# Reshaping a nanobody against ribosomal protein uL5

The target was uL5, a protein of the large ribosomal subunit, from Methanoculleus marisnigri. The modelled site spanned helices, a strand and loops, and included both acidic and hydrophobic side chains.

Target sequence: MTAMKDIYIDKVVVHMGVGESGERLVKAEDLVKQITGQKPVRTIAKRTQPAFGIRKGAPIGCKVTLRRENAEKFITTALDIIERRLAPSQFDRTGNVSFGIEEHTDFPGMSYDPTIGIYGMDVNVVLEYKGARIARRSVERRKLPADQKVNKEEAIAFMCENYRVEV

Starting nanobody: QVQLVESGGGLVQAGGSLRLSCAASGSTFGITKTGWYRQAPGKQRELVATISSLGNLLYADSVKGRFTISRDNAKNTVYLQMNSLKPEDTAVYYCRHRRRLRGRTTAYWGQGTQVTVSS

In silico complex, binder last:
Amino acid sequence: MTAMKDIYIDKVVVHMGVGESGERLVKAEDLVKQITGQKPVRTIAKRTQPAFGIRKGAPIGCKVTLRRENAEKFITTALDIIERRLAPSQFDRTGNVSFGIEEHTDFPGMSYDPTIGIYGMDVNVVLEYKGARIARRSVERRKLPADQKVNKEEAIAFMCENYRVEV
Amino acid sequence: QVQLVESGGGLVQAGGSLRLSCAASGSTFGITKTGWYRQAPGKQRELVATISSLGNLLYADSVKGRFTISRDNAKNTVYLQMNSLKPEDTAVYYCRHRRRLRGRTTAYWGQGTQVTVSS
Repeated sequence: MTAMKDIYIDKVVVHMGVGESGERLVKAEDLVKQITGQKPVRTIAKRTQPAFGIRKGAPIGCKVTLRRENAEKFITTALDIIERRLAPSQFDRTGNVSFGIEEHTDFPGMSYDPTIGIYGMDVNVVLEYKGARIARRSVERRKLPADQKVNKEEAIAFMCENYRVEV
Repeated sequence: QVQLVESGGGLVQAGGSLRLSCAASGSTFGITKTGWYRQAPGKQRELVATISSLGNLLYADSVKGRFTISRDNAKNTVYLQMNSLKPEDTAVYYCRHRRRLRGRTTAYWGQGTQVTVSS
């Protein structure tokens, strides 16, 4: 019987939004692959934004979804970069934990290239109870009941106990 | 809030050395990265050297081997040792602290100190 006590990291989503296509987006993809070890997919503009020269459907960023070992490796480093400190506001009521890393050069092994500058990224950690994923697969189209989702207090406790986070 | 005061700039001949200091007043809790940037007339501000709270060092290629960044946490001071100075190192040098507190990231800048390298 593991459902109530077994919280785990379902996935870690890493996103670089660069707001343009072209060379800067290509470099962002290279950086994400270098940092995470996994090739990202492009993210697209949802609306045309003429003031910024962005057309709906244009690739303006990239993201990667990390699971299992890759998620563990990445989150360990990312938490060190932010000194393992999170605020309560970075935890939502449904098991998501979010934070930014403003400068890609914070990662070990990165170099500074003044022609491309500095890239930031958004990190979203999704926590789930074991068993909730199976229920979601078998009952598509239904949201999980609130009592089957990791709540804010449990997410904080999990991150503090398992990842030495200070809140 | 954090107030940064740079010192150690001045006029020096090519080949000479200078040591810049950046003293922080106020709380240094949450400082995740500290470094030096410079801006020459008519150019954009550029990174010179940084040191992270994890100890990672980053140098611009143009200063590698000549400049050394170091930090004294007890004195809340970061240093930039500049050796083998060249006329192209002439710029205003700014100290920057990056602070992360309660999920917010803030950058603090000093007022800058002039370094002039004569031929």

Each step made one or more substitutions in the binder's running best. All structures and effects came from comparing predicted interfaces, and none was measured. Numbering is sequential along each chain, without an antibody scheme.

## Step 1. Arg100 to Tyr

In the binder's CDR3 loop, Arg100 lay against target Ile82, hydrogen-bonded to the backbone of Gly100 and formed a salt bridge with Glu102. With Arg100 to Tyr, the binder was predicted to hold the target far less firmly. No reliable pose emerged. Tyrosine offers bulk without positive charge, so it probably could not replace the ion pair.

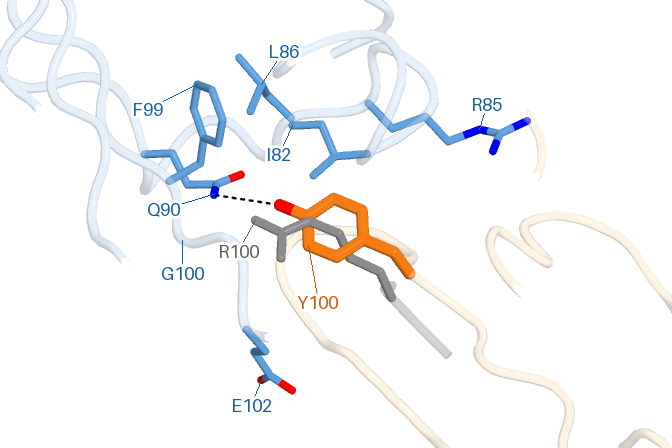
Arg100 to Tyr, with the old side chain gray, the new one orange, and target residues including Ile82, Gly100 and Glu102 blue. In every panel, a dashed line is a polar contact in that particular model; only those that persist from model to model count as bonds in the text.

## Step 2. Arg96 to Asp

Arg96, also in CDR3, formed a salt bridge with target Glu103. Arg96 to Asp registered as a large predicted regression from the running best. The variant could not be placed with confidence, plausibly because an attraction had become a repulsion between two carboxylates.

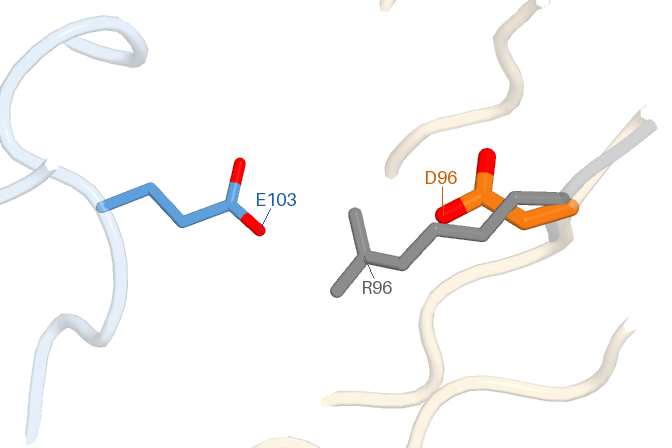
Arg96 to Asp near target Glu103, with the variant laid onto the earlier design's pose.

## Step 3. Ile31 to Asn, Lys33 to Asn, Gly103 to Gln

In CDR1, Ile31 grazed target Glu83, while Lys33 formed salt bridges with target Glu103 and Asp106 and a hydrogen bond to target Thr105. Gly103 in CDR3 brushed target Gln90. As I read the prediction, the trio was a loss for binding. Its pose was uncertain. Losing the lysine's charge was a plausible cause, though this step could not separate the three substitutions.

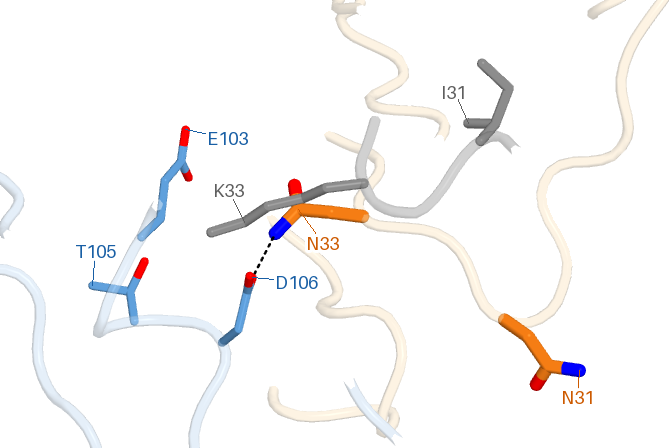
Lys33 to Asn and Ile31 to Asn, with target Glu103, Thr105 and Asp106.

## Step 4. Phe29 to Arg, Ser52 to Thr, Leu54 to Arg

Phe29 in CDR1 rested on target Arg85. In CDR2, Ser52 had no lasting contact, and Leu54 lay against target Asp80 and Ile81. Here is what these substitutions did: they raised predicted affinity, and all three entered the running best.

Arg54 formed a salt bridge with target Asp80, Thr52 still lacked a partner, and Arg29 sat near the like charge of target Arg85. The new ion pair may have outweighed that repulsion, but no single substitution could be credited.

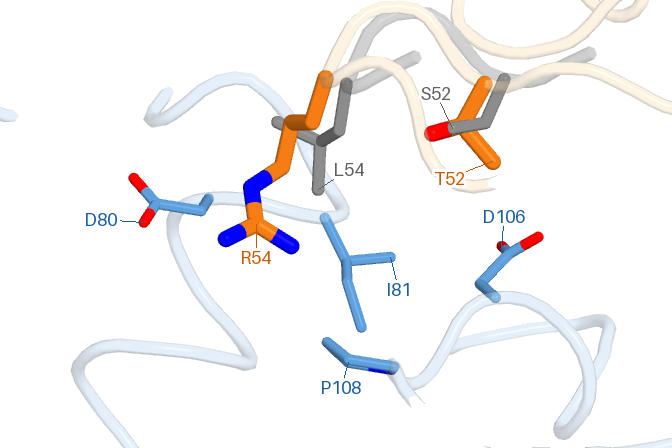
Leu54 to Arg and Ser52 to Thr, with target Asp80, Ile81, Asp106 and Pro108.

## Step 5. Thr32 to Met

Thr32 in CDR1 sat against target Glu83. The Met variant's modelled grip was looser than before. Met32 reached both Ile81 and Glu83 on the target. Elsewhere, binder Arg29 gained contact with target Arg85 and a salt bridge with Glu166, and binder Asn56 met target Pro108. These added contacts did not explain the loss, a reminder that touching more need not mean fitting better.

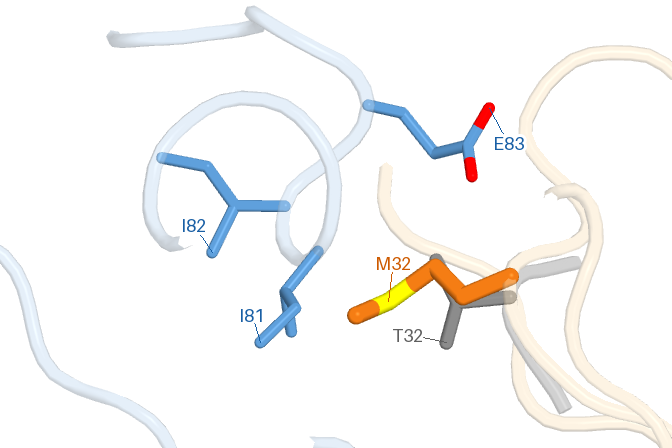
Thr32 to Met, with target Ile81, Ile82 and Glu83.

## Step 6. Lys33 to Asn, Gly103 to His, Thr105 to Asn

Binder Lys33 engaged target Glu103, Thr105 and Asp106. In CDR3, Gly103 skimmed target Gln90, and the binder's own Thr105 touched and hydrogen-bonded to target Glu102. Put simply, this combination was predicted to make the binder stick far less tightly. No dependable pose was found. Disrupting two polar contact points may have been costly, but their shares were unknown.

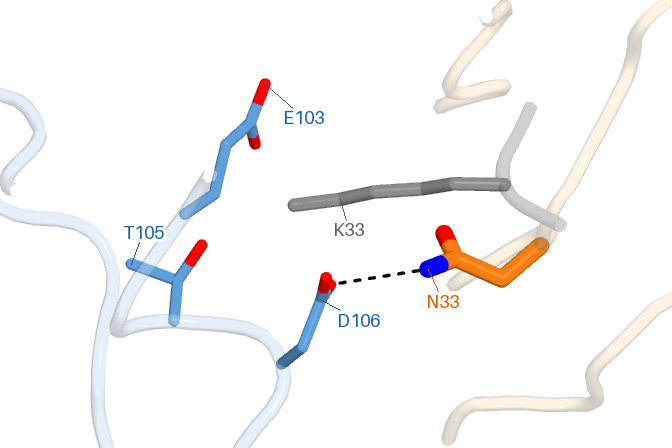
Lys33 to Asn, with target Glu103, Thr105 and Asp106.

## Step 7. Thr34 to Met

Thr34 in CDR1 made no consistent contact with the target. With Thr34 to Met, the binder was computed to hold the target more firmly, and the substitution was carried forward. Met34 had no steady partner either, so contacts did not explain the gain. It may have improved packing within the nanobody, supporting the neighbouring Lys33.

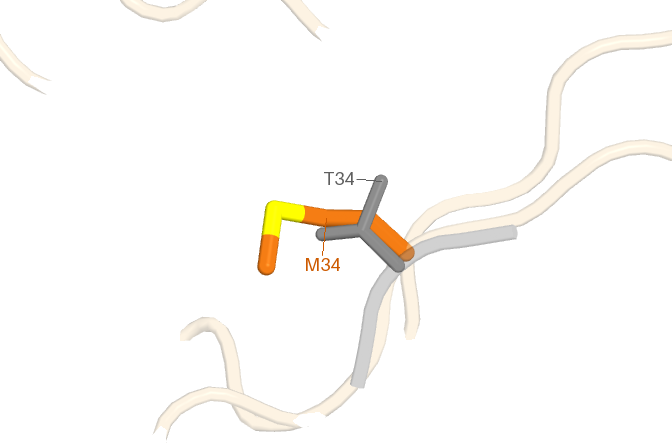
Thr34 to Met, with no target residue close enough to be drawn.

## Step 8. Arg100 to Tyr

In the updated running best, Arg100 leaned on target Ile82. Arg100 to Tyr came out as a large predicted regression, again without a trustworthy pose. Arginine showed no salt bridge in this starting model, so its long, flexible shape may have mattered alongside its charge.

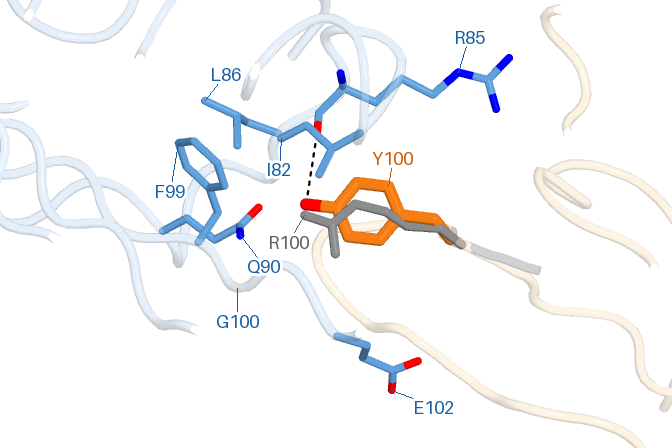
Arg100 to Tyr, with target residues including Ile82, Gly100 and Glu102.

## Step 9. Arg98 to Thr

Arg98 in CDR3 formed salt bridges with target Glu103 and Asp106. The way I saw it, Arg98 to Thr was a heavy loss for predicted binding. The variant's placement was unresolved. Short, neutral threonine presumably could neither span those carboxylates nor offset their charge.

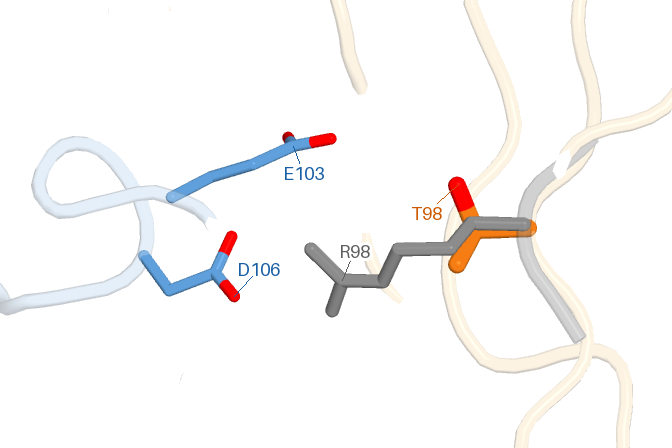
Arg98 to Thr near target Glu103 and Asp106, with the variant laid onto the earlier design's pose.

## Step 10. Ser53 to Leu, Arg54 to Gln, Arg102 to Ile

In CDR2, Ser53 hydrogen-bonded to target Glu83, while Arg54 touched target Asp80 and hydrogen-bonded to its backbone. Arg102 in CDR3 only just reached target Ala87. What this set did was lower the predicted affinity.

Leu53 rested on Glu83 without a hydrogen bond, Gln54 kept the Asp80 interactions, and Ile102 settled against Ala87. Binder Asn56 also met target Pro108. The new packing perhaps failed to repay a lost hydrogen bond and reduced positive charge, though the effects were entangled.

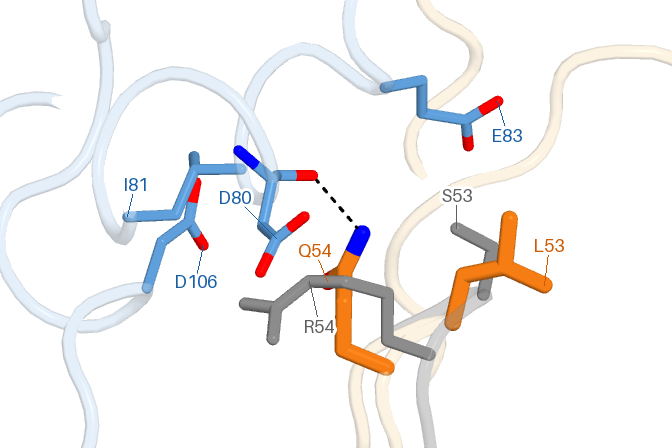
Arg54 to Gln and Ser53 to Leu, with target Asp80, Ile81, Glu83 and Asp106.

## Step 11. Arg96 to Phe

Binder Arg96 was still paired with target Glu103. The Phe variant's predicted grip was far looser than before. Phe96 made no stable target contact, probably because a nonpolar ring offers little to a carboxylate. Together with step 2, this suggested that losing arginine was damaging even without reversing the charge.

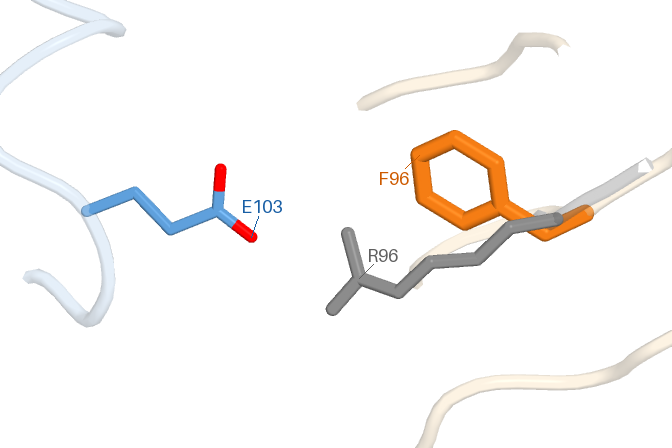
Arg96 to Phe, with target Glu103.

## Step 12. Thr105 to Ser

Binder Thr105 lay against target Glu102 and hydrogen-bonded to it. Put simply, Thr105 to Ser left the binder sticking about as before in the prediction, and the running best kept threonine. Serine preserved both interactions, suggesting that the shared hydroxyl sufficed and threonine's methyl group added little.

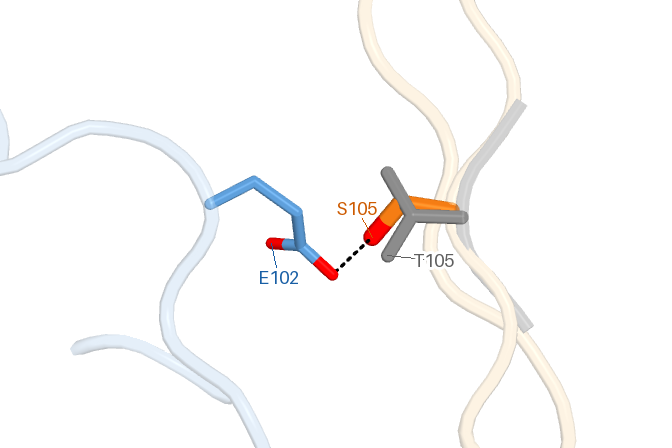
Binder Thr105 to Ser, with target Glu102.

## Step 13. Lys33 to Asn

Binder Lys33 bridged target Glu103 and Asp106 and hydrogen-bonded to target Thr105. With Lys33 to Asn alone, the binder was expected to hold the target far less firmly. The prediction settled on no convincing pose. Asparagine likely lacked the reach and charge for this network. The substitution could therefore have contributed to the losses in steps 3 and 6, although the milder drop in step 3 remained unexplained.

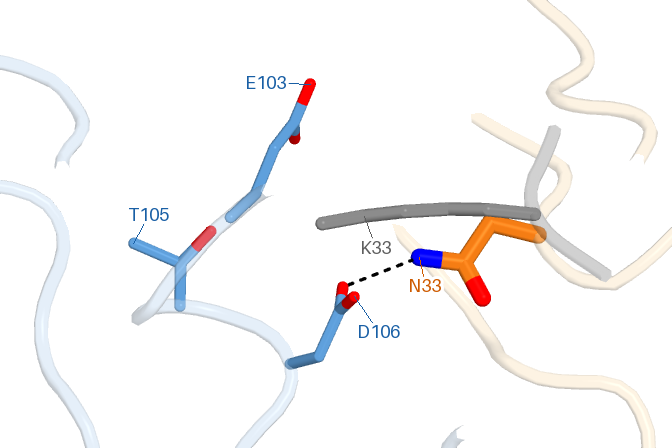
Lys33 to Asn, with target Glu103, Thr105 and Asp106.

## Step 14. Arg96 to Lys

This substitution put another basic residue where binder Arg96 formed its salt bridge with target Glu103. The computed result was a regression from the running best. Lys96 made only glancing contact with Glu103. The loss was milder than with Asp or Phe, suggesting that positive charge helped, but that arginine's longer reach and broad guanidinium group mattered too.

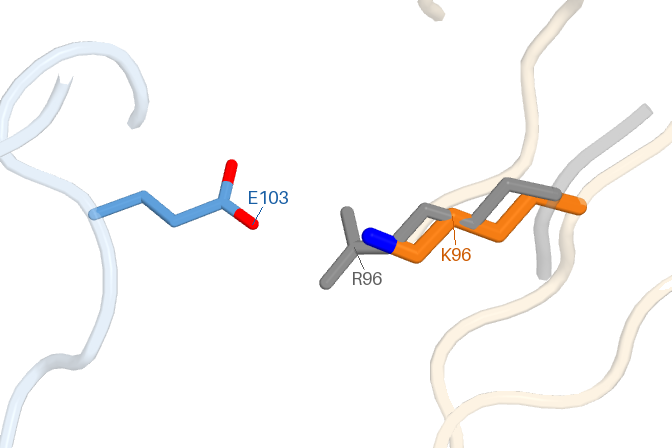
Arg96 to Lys, with target Glu103.

## Step 15. Ala107 to Tyr

Ala107 in CDR3 had no persistent target contact. To my eye, Ala107 to Tyr was a gain for predicted binding, and it joined the running best. Tyr107 hydrogen-bonded to target Glu103. Its ring probably carried a hydroxyl across a gap that alanine could not span.

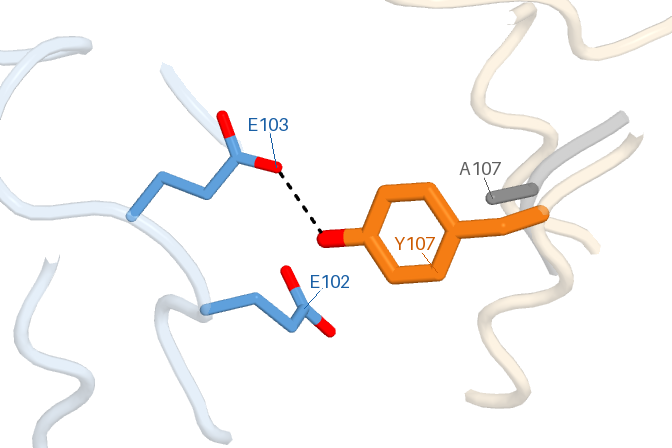
Ala107 to Tyr, with target Glu102 and Glu103.

## Step 16. Arg100 to Ser

Binder Arg100 now touched target Ile82 and formed a salt bridge with Glu102. The effect of Arg100 to Ser was to lower modelled affinity. Ser100 kept neither contact, presumably being too short and uncharged. It cost less than tyrosine had, perhaps because a small residue was easier to accommodate than a rigid ring.

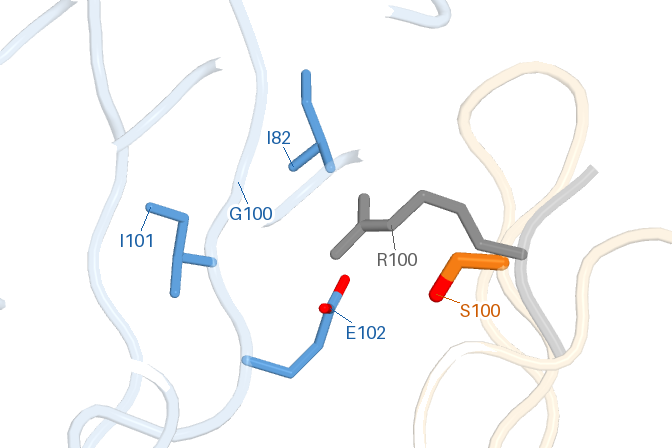
Arg100 to Ser, with target Ile82, Gly100, Ile101 and Glu102.

## The resulting design and what the target wanted

The best design came from step 15 and carried Phe29 to Arg, Thr34 to Met, Ser52 to Thr, Leu54 to Arg and Ala107 to Tyr. It was predicted to bind far better than the starting nanobody, with a confidently modelled interface.

Final nanobody: QVQLVESGGGLVQAGGSLRLSCAASGSTRGITKMGWYRQAPGKQRELVATITSRGNLLYADSVKGRFTISRDNAKNTVYLQMNSLKPEDTAVYYCRHRRRLRGRTTYYWGQGTQVTVSS

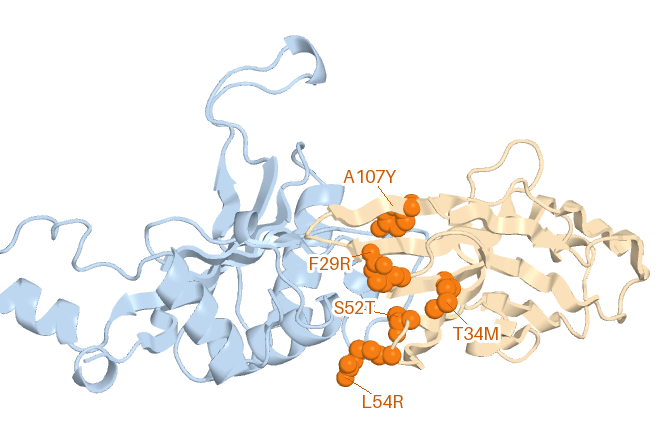
The final complex, with the target pale blue, the binder pale orange, and side chains that differ from the start as orange spheres.

The predictions favored long, positive side chains facing the target's acids: binder Lys33 and Arg98 at Glu103 and Asp106, Arg96 at Glu103, and Arg100 at Glu102 beside Ile82. Around these they favored hydroxyls, with binder Tyr107 at target Glu103, Thr or Ser at binder position 105 facing Glu102 and, less certainly, Ser53 at target Glu83.

Binder Leu47 and Leu58 supplied hydrophobic contact with target Tyr112 but were never varied. Met34 apparently helped indirectly, while Arg29, Thr52 and Arg54 were supported only as a group. The predictions argued against enlarging Thr32 to Met, against neutralizing or reversing the central positive charges, and even against exchanging Arg96 for lysine.